# Designing a minibinder against a DUF4440 protein

The target is a DUF4440 domain-containing protein from Gammaproteobacteria.

Target sequence: MKLNLKLFFLLTTIFISSCSDEKLSPEDEIKKYIESAKLAAENRSFSDLAELIDDNYRDQNKLDKKQLAKKAQAYFYLNQNIHLLTKINNITLQDDNNAFVVLHIAMAANIIADSNALTSLRAQVYKFELLLIKKDSWFLQQAKWQVATVKDML

Starting binder sequence: DEDARRFIERNLPTALAVGRVRARRTRNPRFAARYRRRVRELEAARGTDGLLTALLEFLEDHREIDAEN

Predicted starting complex, target first:
């Protein structure tokens, strides 16, 4: 009687079925989205940043995707050595495909127009409020930002 | 945590260099004193959990002083 052989195949099938690609939680997917945006900005990659913006992006300043990307491109044109520190304050999953993120970003860079490395350093803290929409991946649907202080990073 | 470490690694050497030069070359004595204080705070915070805070405070003061010019 070969009962142990059938049990062995059943156990093997179960292990193969449970060995799948790890699926990130929505919160972890959003943290990865923020890291991707940070890397795009630090690499001064207009194309990588634009890929993270929803085609139907629209904010309270009436900017669309193209206009928002142009502001980022202008910043990359004027600044080098961009380094970001991010602090995610809150991630709210509004539903399976919509999220609201509050974060602070400390941004350090050197102004390209000032060739003196000792005088070109600039830094600013911003508060960002993001509406993210998930399609095949997460995209920025709306952003609101304002100047903030170091105290807000702490 | 690793995000903060990378930010410090990238910005601390420049912040110290800027602060030391500005402490010597800034004509306004109150601004020069602020640079000296912030440099001392950065140096004292090395190897402590306070280093990120000291770095961010230096960068904010530098921005404020630089905007006056």
């Amino acid at each position: 009687m070969k009962l142990n052989l059938k049990l062995f195949f059943l156990l093997t099938t179960i292990f193969i079925s449970s060995c799948s690609d790890e699926k990130l939680s929505p919160e972890d997917e959003i943290k990865k989205y923020i890291e991707s945006a940070k890397l795009a900005a630090e690499n001064r990659s207009f194309s990588d940043l634009a890929e993270l913006i929803d085609d139907n992006y629209r904010d309270q300043n009436k900017l669309d995707k193209k206009q928002l990307a142009k502001k980022a491109q202008a910043y990359f044109y004027l600044n080098q050595n961009i380094h970001l520190l991010t602090k995610i304050n809150n991630i709210t999953l509004q539903d399976d495909n919509n999220a609201f993120v509050v974060l602070h970003i400390a941004m350090a860079a050197n102004i390209i127009a000032d060739s003196n490395a000792l005088t070109s350093l600039r830094a600013q803290v911003y508060k960002f409020e993001l509406l993210l929409i998930k399609k095949d991946s997460w995209f920025l649907q709306q952003a609101k930002w304002q100047v903030a202080t170091v105290k807000d990073m702490l | 945590d690793e995000d903060a470490r990378r930010f410090i690694e990238r910005n601390l050497p420049t912040a110290l260099a800027v602060g030391r030069v500005r402490a010597r070359r800034t004509r306004n004595p109150r601004f020069a004193a602020r640079y000296r204080r912030r440099v001392r705070e950065l140096e004292a915070a090395r190897g402590t959990d306070g280093l990120l805070t000291a770095l961010l405070e230096f960068l904010e003061d530098h921005r404020e002083i630089d905007a006056e010019n």

None of these binders has been made or assayed, so all structures and binding effects are predictions.

## The edge at target residues 118–124

What does H62->L + R63->H do to the starting binder?

The pair is predicted to be damaging. Binder H62 hydrogen-bonds to the backbone of target L121, which a leucine side chain cannot do. Binder H63 still hydrogen-bonds to target Q124 but loses arginine's packing there. Either loss could matter, and the starting design remains the current lead.

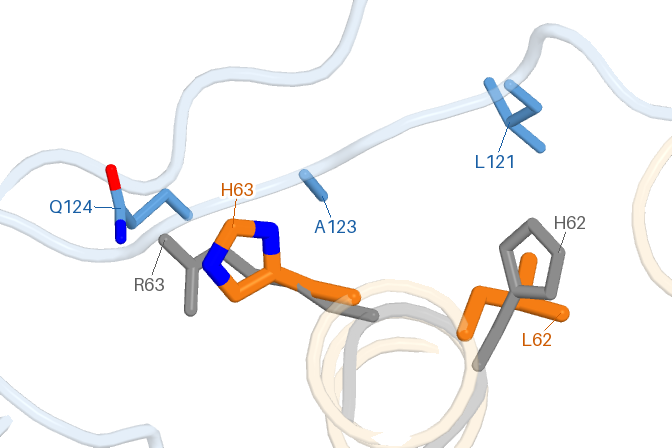
H62->L + R63->H, with old side chains in gray, new ones in orange and target L121, A123 and Q124 in blue. Dashes in these pictures mark polar contacts in a single prediction; the discussion ignores those that don't recur across predictions.

How does V18->Q + R22->Y fare?

This mutant is predicted to be advantageous and becomes the current lead. Where binder V18 rests against target L118, Q18 packs against T119 and L121 and hydrogen-bonds to the L121 backbone. Binder Y22 replaces a glancing contact with packing and a hydrogen bond to the backbone of target T119. This stretch seems to offer backbone groups to polar partners, though the comparison cannot separate the two mutations.

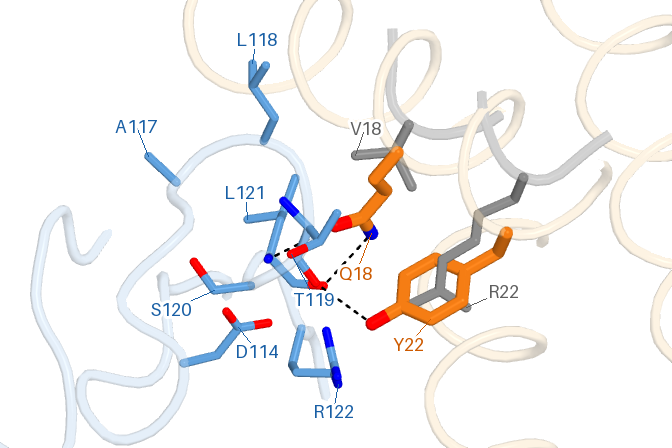
V18->Q + R22->Y beside target L118, T119 and L121.

What follows from V21->K + R63->Q?

The prediction is damaging, and neither mutation is kept. Binder K21 gives up valine's contact with target T119. Binder Q63, shorter than arginine, lies against target R122 without the former hydrogen bonds to A123 and Q124. Both helices lose contacts, so either could be responsible.

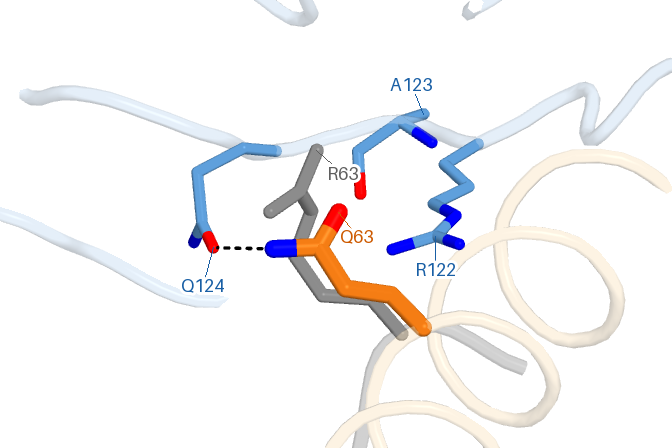
R63->Q beside target R122, A123 and Q124.

## The target's strand face and the helix at V150

How does the binder respond to E60->A?

The mutation is predicted to be tolerated, with no clear gain, so the current lead keeps E60. Glutamate touches target T149 and V150 and hydrogen-bonds to the V150 backbone, whereas alanine hardly reaches the target. Those contacts appear dispensable, or are offset by a new backbone hydrogen bond between binder L59 and target A123.

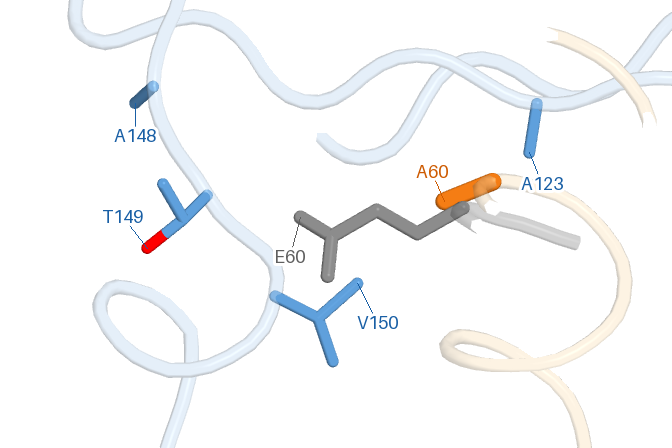
E60->A beside target A123, T149 and V150.

What is the effect of V21->A + L56->F?

Together they are predicted to be damaging and are dropped. Binder F56 adds target L85 and A106 to leucine's contact with V150, but binder positions 18, 21 and 22 all lose their packing against target T119. The cost could come from that loosening, from accommodating the ring, or both.

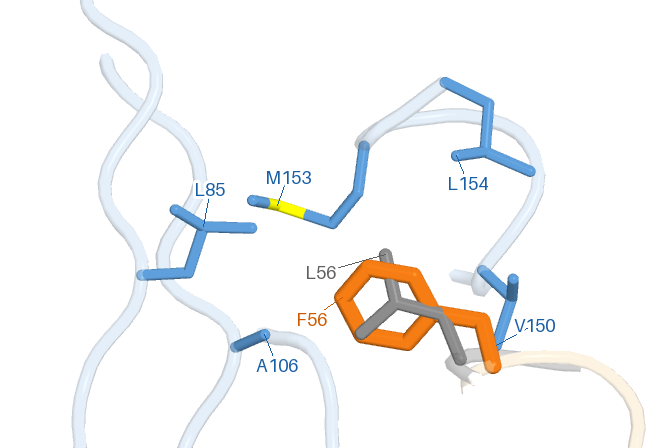
L56->F beside target L85, A106 and V150.

What happens with F7->W?

Tryptophan is predicted to be tolerated, about level with phenylalanine, which stays. Both rings cover target H83, L84, L85 and A108, suggesting that this largely nonpolar patch accepts either aromatic. Tryptophan's extra hydrogen bond to the target H83 backbone brings no evident benefit.

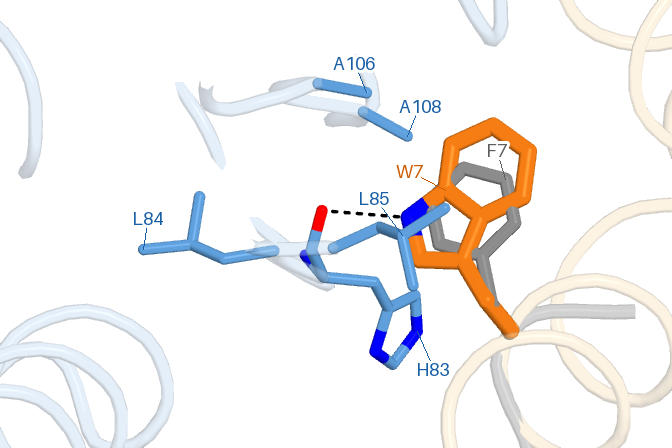
F7->W beside target H83, L84, L85 and A108.

And with A4->M + F7->L?

This mutant is predicted to be severely damaging and is discarded. In the current lead, binder A4 only grazes target L85 while F7 covers the strand patch. The mutant cannot be placed reliably, so its contacts are unknown. Losing the ring is a plausible cause, but methionine may contribute.

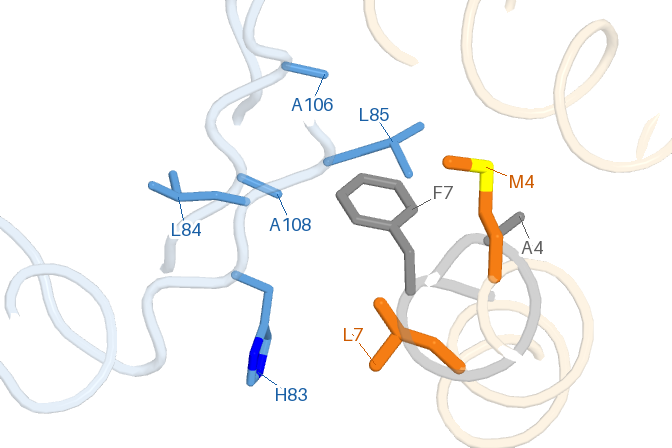
A4->M + F7->L laid onto the earlier design's pose, beside target H83, L85 and A108.

## Around target L121 and R122

Where does L59->I leave the design?

The swap is predicted to be damaging, so leucine stays. Isoleucine keeps the contacts with target L121 and A123 and adds R122, while binder N11 loses target L121 and binder E60 loses target T149. The contacts give no clear explanation, although isoleucine's branching near the backbone may suit this helix less well.

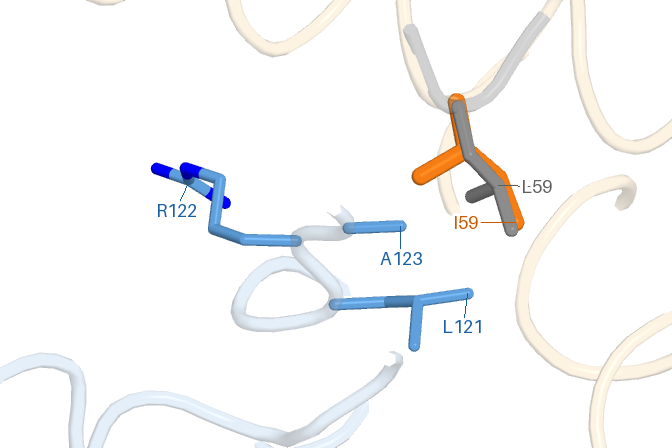
L59->I beside target L121, R122 and A123.

What comes of H62->Q?

Glutamine is predicted to be advantageous and joins the current lead. It lies against target R122 as histidine does, but without histidine's hydrogen bond, so the contacts do not account for the gain. A flexible polar side chain may simply sit more comfortably beside this charged residue.

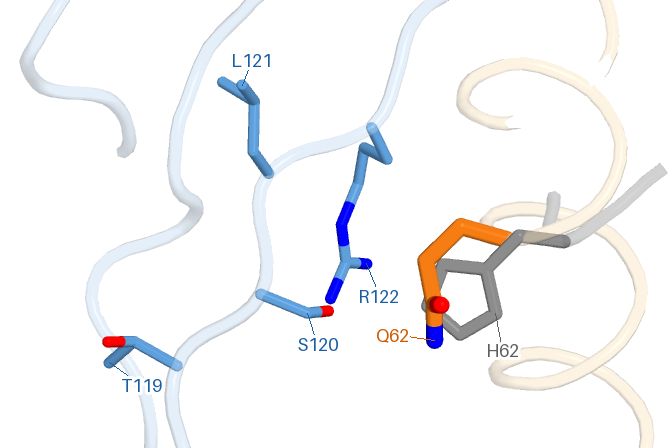
H62->Q beside target S120, L121 and R122.

How does Q18->A + R63->Q compare?

The predicted effect is strongly damaging, and both mutations are rejected. Binder A18 touches only target L118, losing glutamine's packing along T119 to L121 and its hydrogen bond to the backbone. Binder Q63 merely brushes target R122 to Q124, where arginine packs and hydrogen-bonds. Both shorter side chains probably lack reach, though their separate costs are unknown.

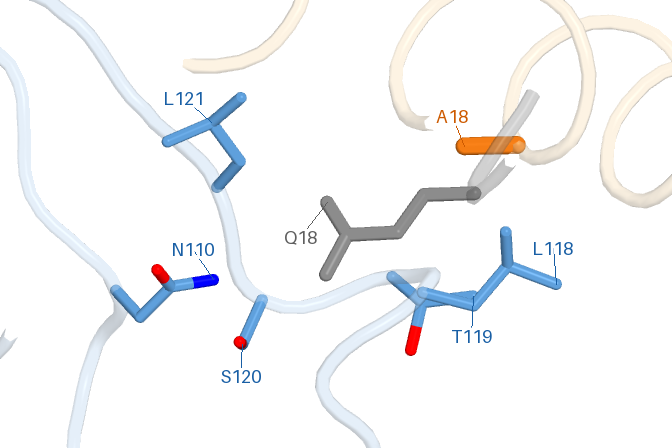
Q18->A beside target L118, T119, S120 and L121.

What does L59->F bring?

It is predicted to be advantageous and is carried forward. Phenylalanine meets the same target residues as leucine, L121, R122 and A123, although the backbone hydrogen bond with A123 disappears. Elsewhere, binder F7 now reaches target A106. Since isoleucine fares worse here, shape seems to matter beyond hydrophobicity, with a broad ring perhaps filling the space better.

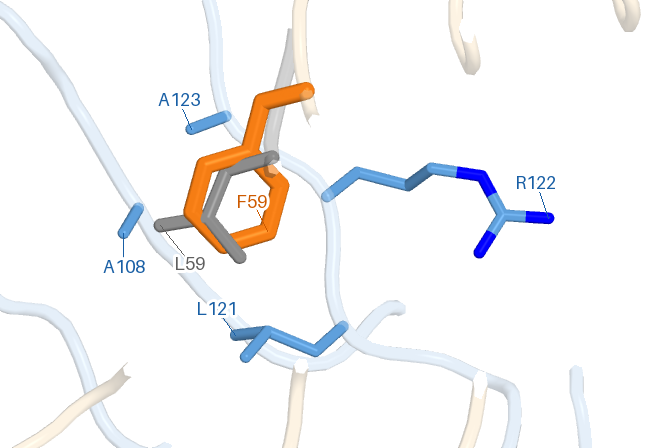
L59->F beside target A108, L121, R122 and A123.

What if Y22->R restores the starting residue?

The reversal is predicted to be tolerated, changing little, and Y22 stays. Arginine preserves the packing and hydrogen bond at target T119, but replaces tyrosine's hydrogen bond to target R122 with a pairing of positive charges. This indifference hints that binder Q18 supplied much of the earlier joint gain, though the design has since changed.

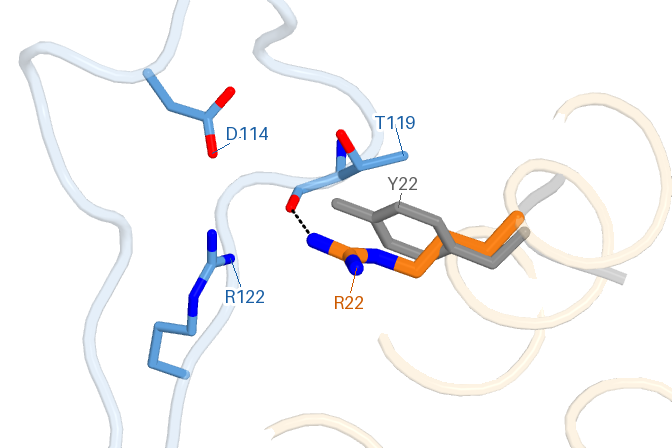
Y22->R beside target D114, T119 and R122.

How does T14->Y turn out?

Tyrosine is predicted to be damaging, so threonine remains. Both touch target L121, and the larger ring gains no new partner, while binder L56 loses contact with target L154. The added bulk may shift how the binder sits, but the contacts do not establish this.

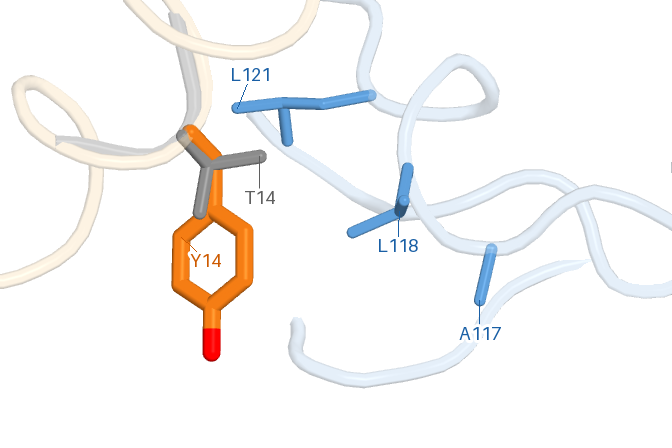
T14->Y beside target A117, L118 and L121.

What is the consequence of Q62->L?

This single mutation is predicted to be severely damaging and is not kept. Leucine still lies against target R122, but binder Y22 loses its hydrogen bond to that arginine, and binder F7 and V21 lose target A106 and T119, respectively. Both mutants carrying L62 do poorly, suggesting that the position favors a polar side chain.

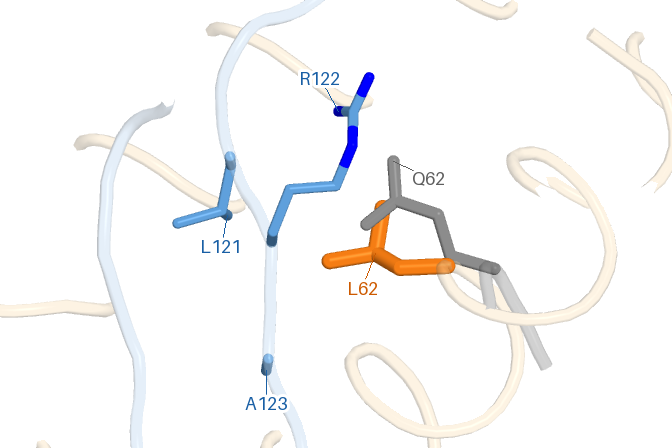
Q62->L beside target L121, R122 and A123.

## Around target L85 and A106

What results from L56->W?

The prediction is strongly damaging, and the current lead retains leucine. Binder L56 touches target V150 and L154, while tryptophan trades L154 for A106, A123 and V125. Binder F7 loses target A106, and binder E60 loses its hydrogen bond to target V150. The ring may crowd its neighbors, a reading consistent with the earlier F56 mutant.

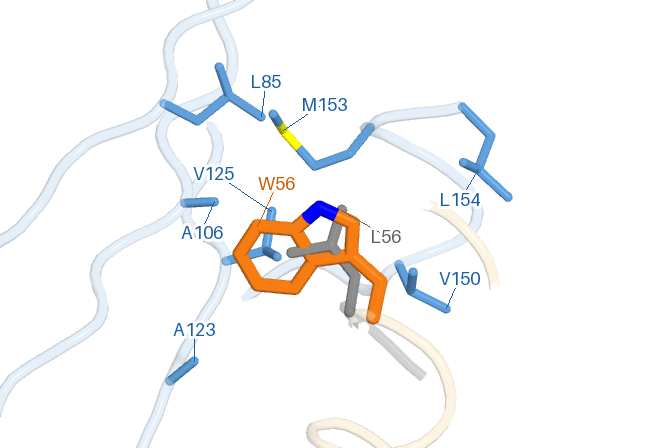
L56->W beside target A106, A123, V125, V150 and L154.

How does the design respond to F7->A?

Alanine is predicted to be severely damaging, so F7 stays. The mutation removes a ring spanning target H83, L84, L85, A106 and A108, and no dependable binding arrangement emerges. Taken with the tryptophan and leucine mutants, this points to an aromatic anchor at binder position 7.

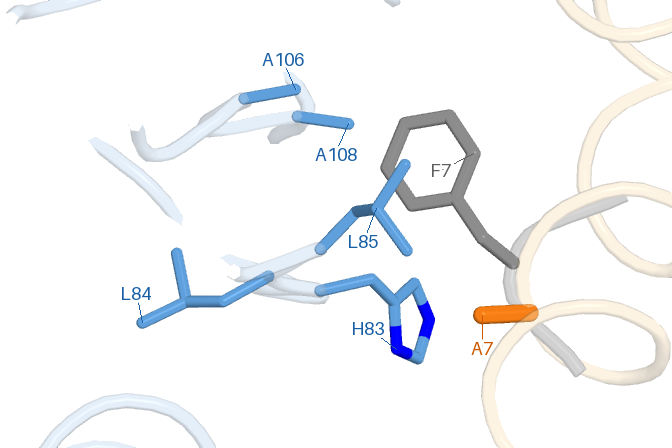
F7->A laid onto the earlier design's pose, beside target H83, L85, A106 and A108.

## The whole interface

The best design carries V18->Q + R22->Y + L59->F + H62->Q. The combination is predicted to be strongly advantageous over the start, with a confidently modelled interface.

Final sequence: DEDARRFIERNLPTALAQGRVYARRTRNPRFAARYRRRVRELEAARGTDGLLTALLEFFEDQREIDAEN

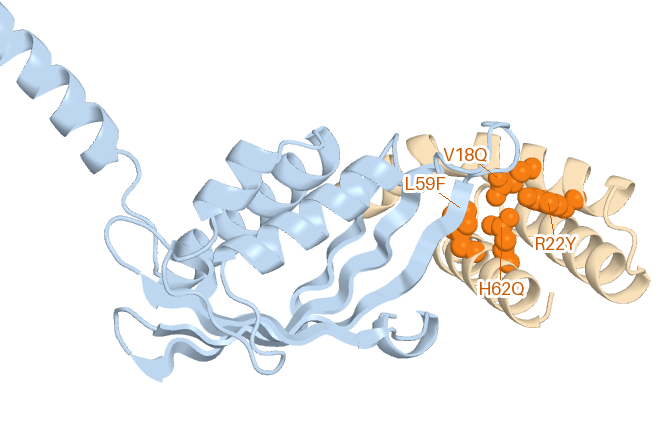
The final complex, with the target in pale blue, the binder in pale orange and side chains that differ from the start as orange spheres.

The predictions favor aromatic rings at binder position 7, over the target's H83–L85 strand, and at position 59, against target L121–A123. They also favor glutamine at binder position 62, beside target R122, and probably at 18, where it reaches the target's backbone. Binder V21 and R63 are worth retaining, although each is changed only in double mutants. Salt bridges from binder D3, R10 and D66 to target K38, E42 and R122, respectively, are present, but their value is untested.

Binder position 22 accepts tyrosine or arginine, and position 60 glutamate or alanine. The predictions argue against removing the ring at 7, placing bulky aromatics at 14 or 56, and using isoleucine at 59 or leucine at 62.